# Nanobody variants against a molybdopterin synthase subunit

The target is the molybdopterin synthase sulfur carrier subunit from Hypocreales.

Target sequence: MRGDQRKSSKFPSSTSNNFLSTTQSSPNFLEFSRHLASTMSSVPKPPTGHFNVLYFASASSFTGKDYEALPATMPLNKLFAELESKYPGMKAKILDSCLVTVNLDYVDSPSEEGASDTVIQEADEVAIIPPVSSG

Starting nanobody, numbered sequentially along the chain: EVQLVESGGGVVQPGGSLRLSCAASGFTFSNSDSYWYRQAAGIERELIARIFFWGYTDYVDSVKGRFTISRDNSENTMYLQMNSLRAEDTGLYYCAKNLTRSLSVENLIWGQGTLVTVSS

Predicted starting complex, target first:
């Protein structure tokens, strides 16, 4: 007899495991997660040779944008310098205290001492997430 | 080697309280985001609470104000304090965690679940 061999694990790996699926499938979505999911689902693919920067919460208000495309390849510390140049005052108001993700993975912020060298590649999504401190 | 173990489930009357615990071994809770999910009979597992690695908490509306997610990094344990329990809170409660620092919920590790039954 030749049948499909299943792994013994029956954990529900496909149910609501997608960040967007979880936030869109329930009328009682998590507030912060709903905002992230809505922004990520509305961002178009960047032009060839570019990556997207996504701005959340106060970062969106400060820049006046939800996202923008920038030329790849770019070190993250160079991105932060470019953003301060383009949006004067952004370092002090946003970037010094924000969280950063690349393709949903948290990375060290260049504002932190000892930050690692993160290089942003073509088609990456970089999120600038000011932390929400009120609960 | 890497494991999550839930405990604290049981049978309670409506309006009662329970505290669920999730003990971790083989990794540290504070390095990534952590979650409570629940699954009622006949429906898909739903995310009900998240604690981000920096400590911020987020809840679905149906449990907000009644449930509190927390963690004790010195004990490597996460908790769900459930107050004002209702019949619709009946289900199997799972803790879950990213092994990596990510916002994605596509690759979580899971506990085996602890049963909560709310009935009069």
């Amino acid at each position: 007899m030749r049948g499909d061999q299943r792994k013994s694990s029956k954990f529900p790996s496909s149910t609501s495991n997608n960040f967007l699926s979880t936030t869109q499938s329930s009328p009682n979505f998590l507030e912060f997660s709903r905002h992230l999911a809505s922004t990520m689902s509305s961002v178009p693919k960047p032009p060839t040779g570019h990556f997207n920067v996504l701005y959340f919460a106060s970062a969106s208000s400060f820049t006046g944008k939800d996202y923008e495309a920038l030329p790849a390849t770019m070190p993250l510390n160079k991105l932060f310098a470019e953003l301060e140049s383009k949006y004067p005052g952004m370092k002090a108001k946003i970037l010094d205290s924000c969280l950063v993700t690349v393709n949903l993975d948290y990375v060290d912020s260049p504002s932190e001492e000892g930050a690692s060298d993160t290089v942003i590649q073509e088609a990456d999504e970089v999120a600038i997430i000011p932390p929400v401190s009120s609960g | 080697e890497v494991q999550l173990v839930e405990s604290g489930g049981g049978v309670v009357q409506p309006g009662g309280s329970l505290r669920l615990s999730c003990a971790a071994s083989g990794f540290t809770f504070s390095n990534s985001d952590s979650y409570w999910y629940r699954q009622a009979a006949g429906i898909e597992r739903e995310l009900i609470a998240r604690i981000f690695f920096w400590g911020y908490t987020d809840y679905v509306d149906s449990v907000k104000g009644r449930f509190t997610i927390s963690r004790d990094n010195s004990e490597n344990t996460m908790y769900l304090q459930m107050n004002s329990l209702r019949a619709e809170d009946t289900g199997l409660y799972y803790c879950a965690k990213n092994l990596t620092r990510s916002l994605s919920v596509e690759n979580l590790i899971w506990g085996q679940g602890t049963l909560v039954t709310v009935s009069s």

All structures and outcomes described here are a model's predictions and have not been verified by experiment.

Mutant 1. Q: The binder's Arg101, in CDR3, lies against target Tyr106, and their backbones are hydrogen-bonded. Is the Arg101Tyr version a better binder than the starting sequence? A: No, it is predicted to be a poorer one, and the start remains the parent sequence. The model cannot place this mutant reliably. Tyrosine could make the same backbone bond, so the loss probably comes from trading a flexible, charged side chain for a rigid ring.

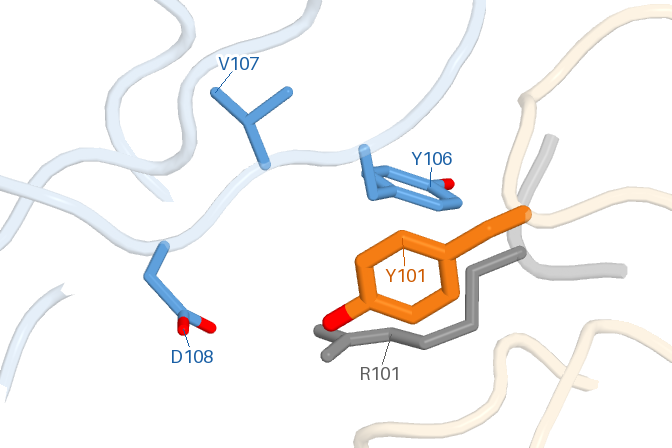
Arg101Tyr on the parent's pose near target Tyr106, Val107 and Asp108, with the old side chain gray, the new one orange and target residues blue. Throughout, dashed lines are the polar contacts of just the one model drawn; the discussion ignores those that don't recur across predictions.

Mutant 2. Q: Leu103, in the binder's CDR3, nestles among target Leu36, Thr101, Leu104 and Tyr106, and bonds backbone to backbone with that Leu104. Does Leu103Lys strengthen the binder's hold? A: No, predicted binding gets weaker. No dependable pose emerges. This pocket is largely nonpolar, and would likely do little to repay lysine for shedding the water around its charge.

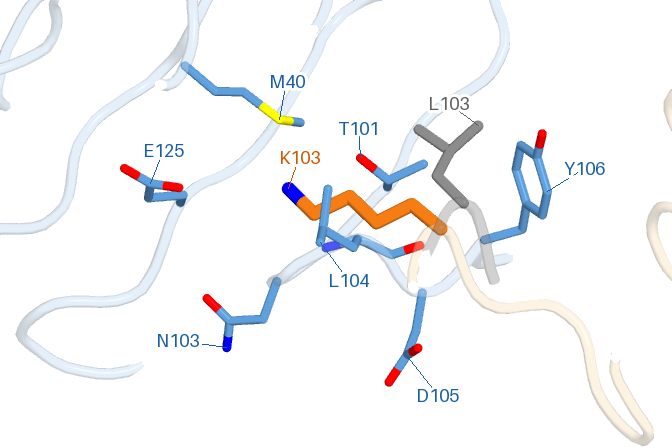
Leu103Lys on the parent's pose, with target Met40, Thr101, Leu104 and Tyr106.

Mutant 3. Q: In CDR1, binder Asp33 touches target Tyr106 and hydrogen-bonds to it. If we make Asp33Ser, do we lose affinity? A: Yes, predicted affinity falls sharply. The binder's position becomes uncertain. Serine can form hydrogen bonds too, but it is shorter and uncharged, so it may be a poor partner for the tyrosine hydroxyl.

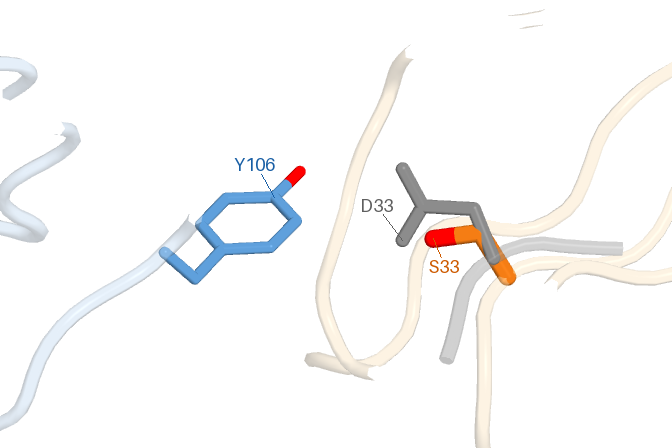
Asp33Ser on the parent's pose, beside target Tyr106.

Mutant 4. Q: In the binder's CDR3, Ser102 hydrogen-bonds to target Asp105 and the backbone of target Leu104, while Ser104 only grazes that leucine. Does Ser102Thr/Ser104Arg strengthen, weaken or preserve binding? A: It strengthens binding greatly, by this prediction, and the mutant becomes the parent sequence. Thr102 keeps the serine's bonds. Arg104 rests on target Leu104 and hydrogen-bonds to the backbone of target Asn103, and farther away binder Asp58 gains a bond to target Ser33. Arginine's reach may extend the interface while threonine's branch steadies the loop, but the edits come together, so neither can take the credit alone.

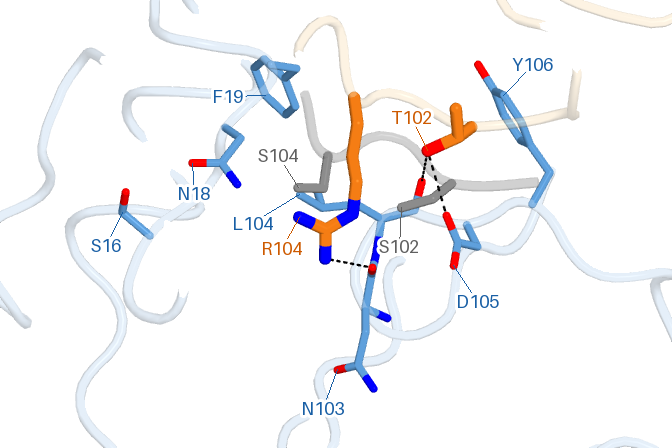
Ser102Thr/Ser104Arg, with target Asn103, Leu104, Asp105 and Tyr106.

Mutant 5. Q: Binder Val105, in CDR3, leans on target Phe19. Would you keep the Val105Thr variant or drop it? A: Either way; predicted binding hardly shifts, and the parent sequence keeps its valine. The binder settles differently, with Thr105 hydrogen-bonding to target Ser21 and binder Glu106 no longer resting on target Asn18. The position seems to accept a polar or a nonpolar side chain of this size.

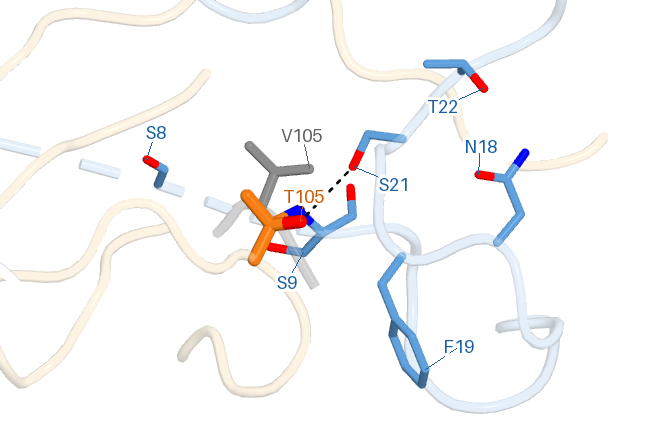
Val105Thr, with target Asn18, Phe19, Ser21 and Thr22.

Mutant 6. Q: Binder Arg104 contacts target Leu104 and bonds to the backbone of target Asn103. Is the Arg104Trp version a better binder than the parent sequence? A: No, it is predicted to be far poorer. The model finds no convincing way to dock it. A bulky, rigid indole probably cannot imitate the way arginine stretches along a leucine and offers a hydrogen bond at its tip.

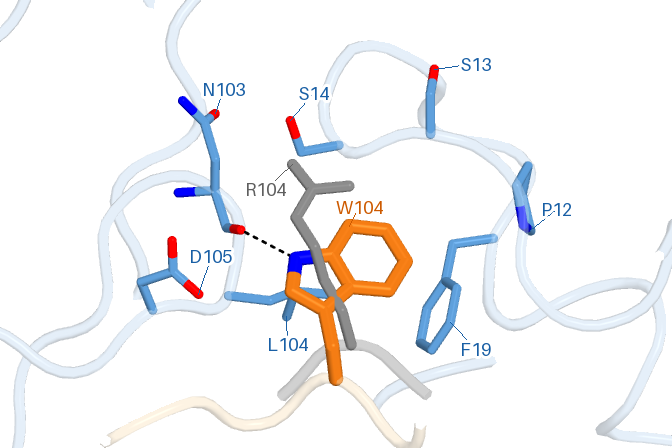
Arg104Trp, with target Phe19, Asn103, Leu104 and Asp105.

Mutant 7. Q: Asp58, in the binder's CDR2, sits against target Leu30 and Phe32. It hydrogen-bonds to the target backbone at Glu31, Phe32 and Ser33, and to that serine's side chain. Does Asp58His tighten the binder's grip? A: No, computed binding gets much weaker. No reliable complex is predicted. A small carboxylate is well suited to gathering neighbouring backbone NH groups, and a larger, mostly neutral histidine is unlikely to do the same job.

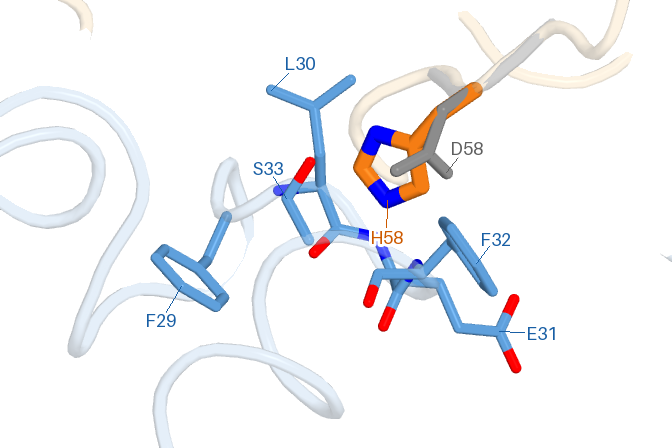
Asp58His on the parent's pose, with target Leu30, Glu31, Phe32 and Ser33.

Mutant 8. Q: Binder Thr102 bonds to target Asp105 and the backbone of target Leu104, while Glu106, farther along CDR3, touches target Asn18. If we make Thr102Leu/Glu106Ser, do we lose affinity? A: Yes, expected affinity drops steeply. The pose is too uncertain to read contacts from. Leucine has no hydroxyl to replace threonine's, which is a plausible cause, although the edit at 106 may contribute as well.

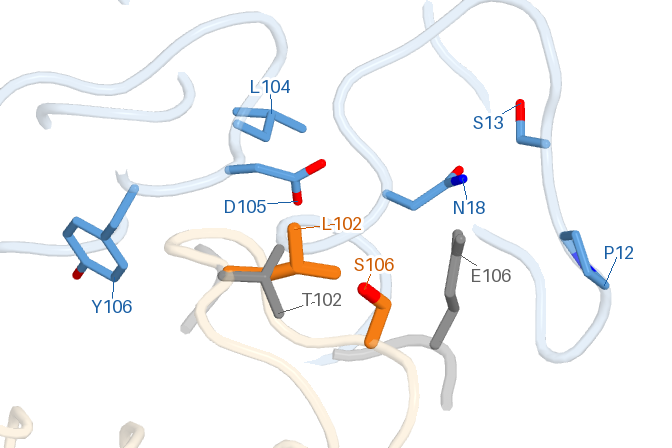
Thr102Leu/Glu106Ser on the parent's pose, with target Asn18, Leu104 and Asp105.

Mutant 9. Q: Tyr56, in the binder's CDR2, lies against target Phe32, Val132 and Ser133. What is the best estimate for Tyr56Arg: stronger, weaker or unchanged binding? A: Stronger, by this prediction, and the edit joins the parent sequence. In an altered pose, Arg56 keeps only the contact with target Phe32, while binder Trp54 gains packing against that ring and a hydrogen bond to target Tyr106. The benefit may be indirect, with a more flexible side chain at 56 letting the tryptophan seat itself better.

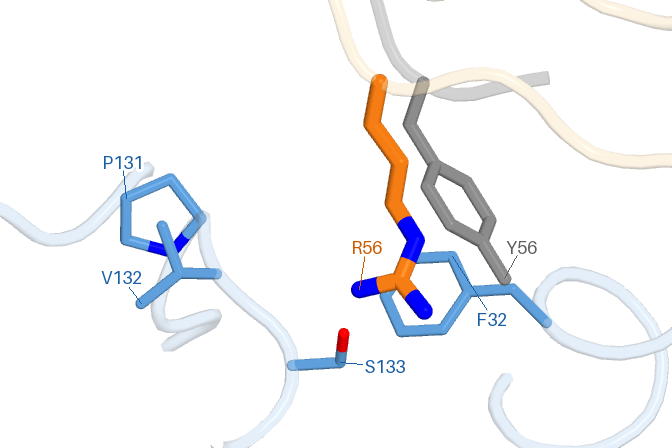
Tyr56Arg, with target Phe32, Pro131, Val132 and Ser133.

Mutant 10. Q: Binder Phe52, also in CDR2, meets target Phe32. Should Phe52Asn be kept or dropped? A: Drop it; predicted binding suffers badly. The binder no longer has a well-defined place on the target. Small, polar asparagine presumably cannot supply the broad nonpolar surface that suits the target's aromatic ring.

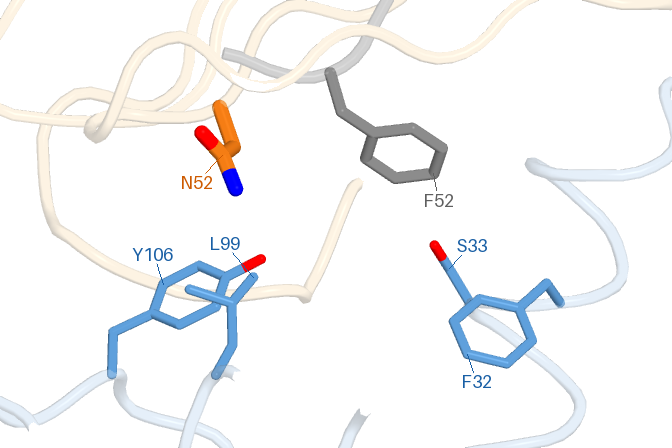
Phe52Asn, with target Phe32, Ser33, Leu99 and Tyr106.

Mutant 11. Q: Binder Leu103 still occupies the pocket lined by target Leu36, Thr101, Leu104 and Tyr106. Does Leu103Asp make a better binder than the parent sequence? A: No, it makes a far poorer one in the model. There is no trustworthy pose to inspect. Since lysine also loses ground here, the likely trouble is burying a charge of either sign while giving up leucine's packing.

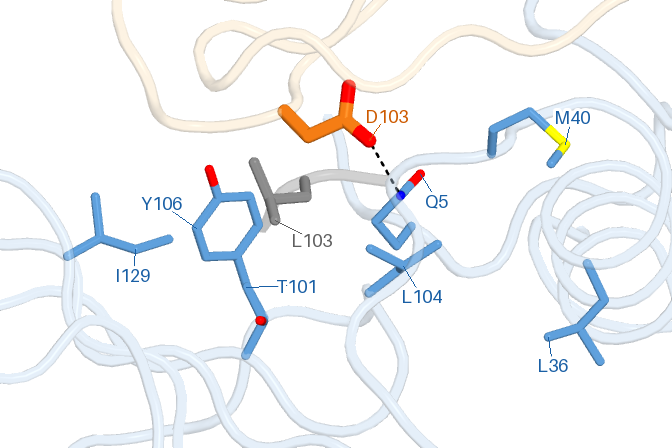
Leu103Asp, with target Leu36, Met40, Thr101, Leu104 and Tyr106.

Mutant 12. Q: Binder Asp58 combines hydrogen bonds along target Glu31 to Ser33 with packing against target Leu30 and Phe32. Does Asp58Leu strengthen the binder's hold? A: No, modelled binding gets far weaker. The prediction does not settle on a complex. Leucine is roughly aspartate's shape but its side chain cannot hydrogen-bond, which suggests that the polar bonds matter most here, despite the greasy neighbours.

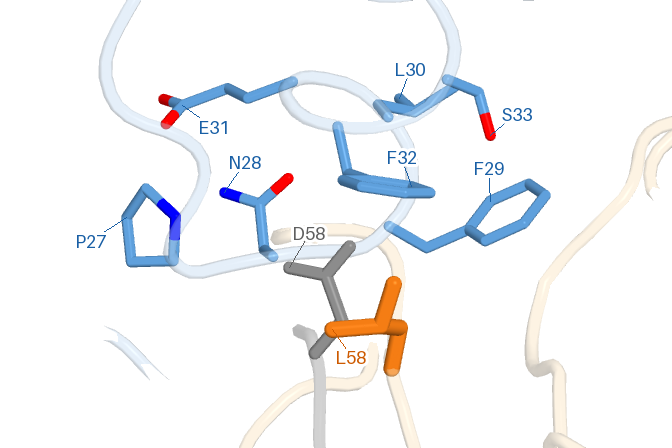
Asp58Leu, with target Phe29, Leu30, Glu31, Phe32 and Ser33.

Mutant 13. Q: Binder Thr102 rests against target Asp105 and hydrogen-bonds to it and to the backbone of target Leu104. Does Thr102Ile cost us affinity? A: Yes, predicted affinity falls a long way. The docking is again unreliable. Isoleucine keeps threonine's branching but lacks its hydroxyl. Serine and threonine both bond to the target here, while both mutants with a nonpolar replacement do badly, so the hydroxyl looks like the key feature.

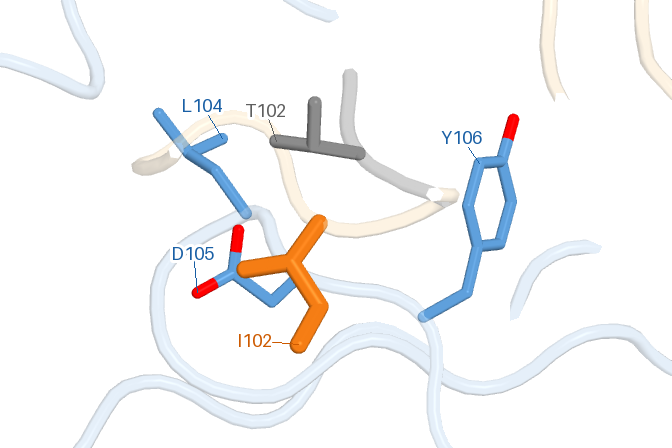
Thr102Ile on the parent's pose, with target Leu104, Asp105 and Tyr106.

Mutant 14. Q: Binder Phe52 touches target Phe32. Binder Arg104 contacts target Asn103 and Leu104, and in the current parent forms a salt bridge with target Asp105. Would Phe52Leu/Arg104Gln strengthen, weaken or preserve binding? A: It weakens binding severely, by this prediction. No credible pose remains. Losing the aromatic ring or the positive charge could each be costly, and this mutant cannot separate them.

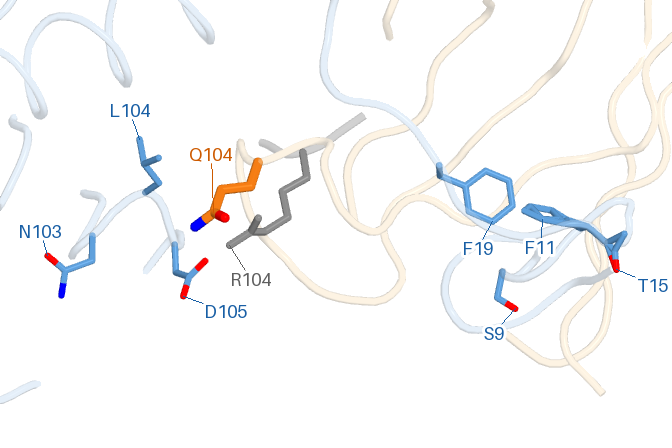
The Arg104Gln edit, with target Asn103, Leu104 and Asp105.

Mutant 15. Q: Binder Asp33 hydrogen-bonds to target Tyr106. Would you keep Asp33Leu or drop it? A: Drop it; computed binding suffers heavily. The model is unsure where the binder goes. Leucine cannot accept the hydrogen bond, and serine is also a poor substitute, so this site probably needs an acceptor with aspartate's reach or charge.

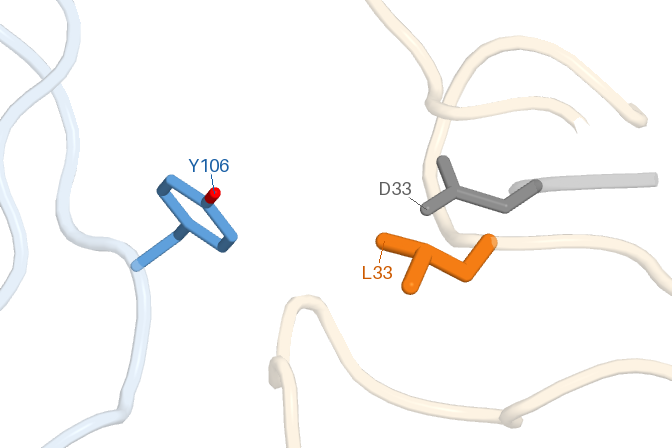
Asp33Leu beside target Tyr106.

Mutant 16. Q: The side chain of binder Leu103 touches target Leu36, Thr101, Leu104 and Tyr106. Is the Leu103Ile version a better binder than the parent sequence? A: No, it is predicted to be much poorer. Ile103 keeps the backbone bond to target Leu104 and most of the pocket contacts, but stops packing against that leucine. The pose moves, binder Trp54 loses its bond to target Tyr106, and binder Val60 leaves target Phe29. The pocket apparently selects for shape as well as greasiness, since just moving the branch closer to the backbone spoils the fit.

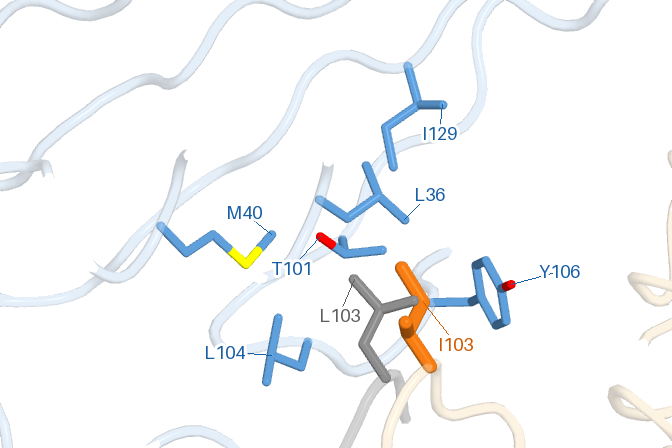
Leu103Ile, with target Leu36, Thr101, Leu104 and Tyr106.

Mutant 17. Q: In the binder's CDR3, Arg101 lies on target Tyr106 and pairs with its backbone, while Asn107 just brushes target Ser9. Does Arg101Lys/Asn107Leu strengthen the hold on the target? A: No, predicted binding gets much weaker. Lys101 keeps the backbone bond but loses the packing, and Leu107 makes only glancing contact with target Leu20. As the pose changes, binder Trp54 loses its contact with target Phe32 and its bond to target Tyr106. Together with Arg101Tyr, this hints that arginine's flat, charged tip suits the target's tyrosine, though the edit at 107 may share the blame.

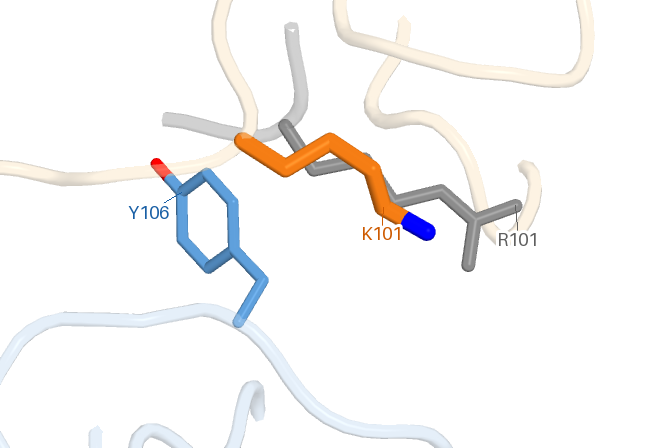
The Arg101Lys edit beside target Tyr106, with the parent binder laid onto the mutant's pose.

Mutant 18. Q: Phe53, in the binder's CDR2, presses on target Leu99 and Tyr106. If we make Phe53Leu, do we lose affinity? A: No, we are predicted to gain it, and the edit is carried forward. Leu53 keeps only the contact with target Tyr106. The pose adjusts so that binder Phe52 reaches target Leu36, while binder Trp54 gives up its hydrogen bond to target Tyr106. A smaller side chain may let CDR2 sit more comfortably, but the contacts do not clearly explain the gain.

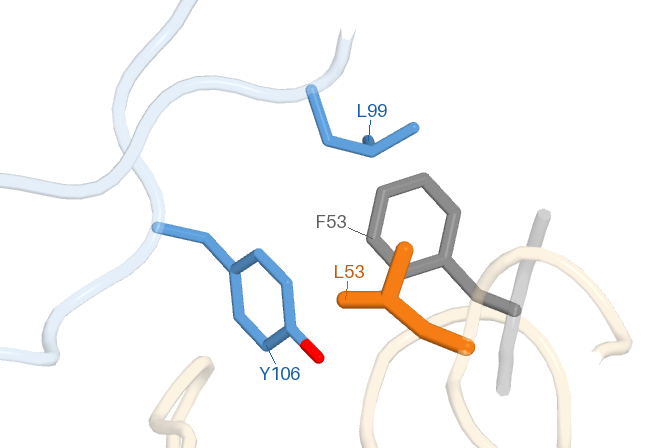
Phe53Leu, with target Leu99 and Tyr106.

The best design in the series carries Phe53Leu/Tyr56Arg/Ser102Thr/Ser104Arg. It is predicted to bind far better than the start, and its interface is modelled with confidence.

Final sequence: EVQLVESGGGVVQPGGSLRLSCAASGFTFSNSDSYWYRQAAGIERELIARIFLWGRTDYVDSVKGRFTISRDNSENTMYLQMNSLRAEDTGLYYCAKNLTRTLRVENLIWGQGTLVTVSS

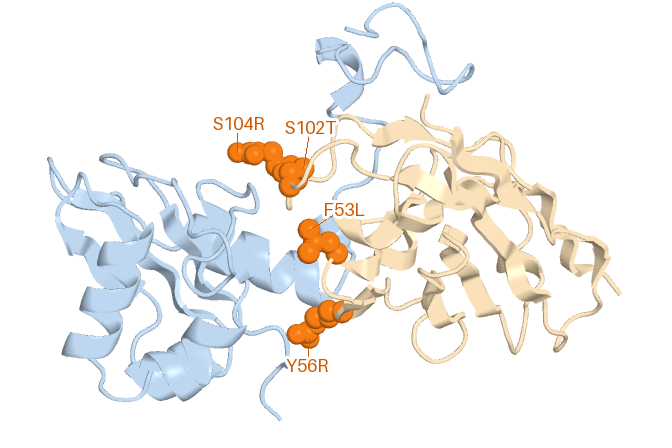
The whole final complex, with the target pale blue, the binder pale orange and the side chains that differ from the start as orange spheres.

So what does this target want from a binder? The predictions favor a CDR3 that pairs backbone to backbone with the target loop running from Asn103 to Tyr106. On the binder, that goes with arginine at 101, a small hydroxyl-bearing residue at 102, leucine in the nonpolar pocket at 103 and arginine at 104. From CDR1, the binder's Asp33 supplies a hydrogen bond to target Tyr106.

CDR2 covers the patch around target Phe32. Here the predictions favor binder Asp58 to meet the target backbone and Phe52 to meet the ring, with leucine over phenylalanine at 53 and arginine over tyrosine at 56. Binder Trp54 spreads across target Phe32, Leu99, Tyr106, Ile129 and Pro131, though no mutant tests it. Binder position 105 looks more forgiving, taking valine or threonine about equally well.

The predictions argue against putting a charge at binder position 103, removing the hydroxyl at 102, replacing the aspartates at 33 and 58, placing a small polar residue at 52, or swapping the arginines at 101 and 104 for aromatic rings. Even conservative edits call for care: isoleucine at 103 has exactly the same atoms as leucine, yet is predicted to bind far worse.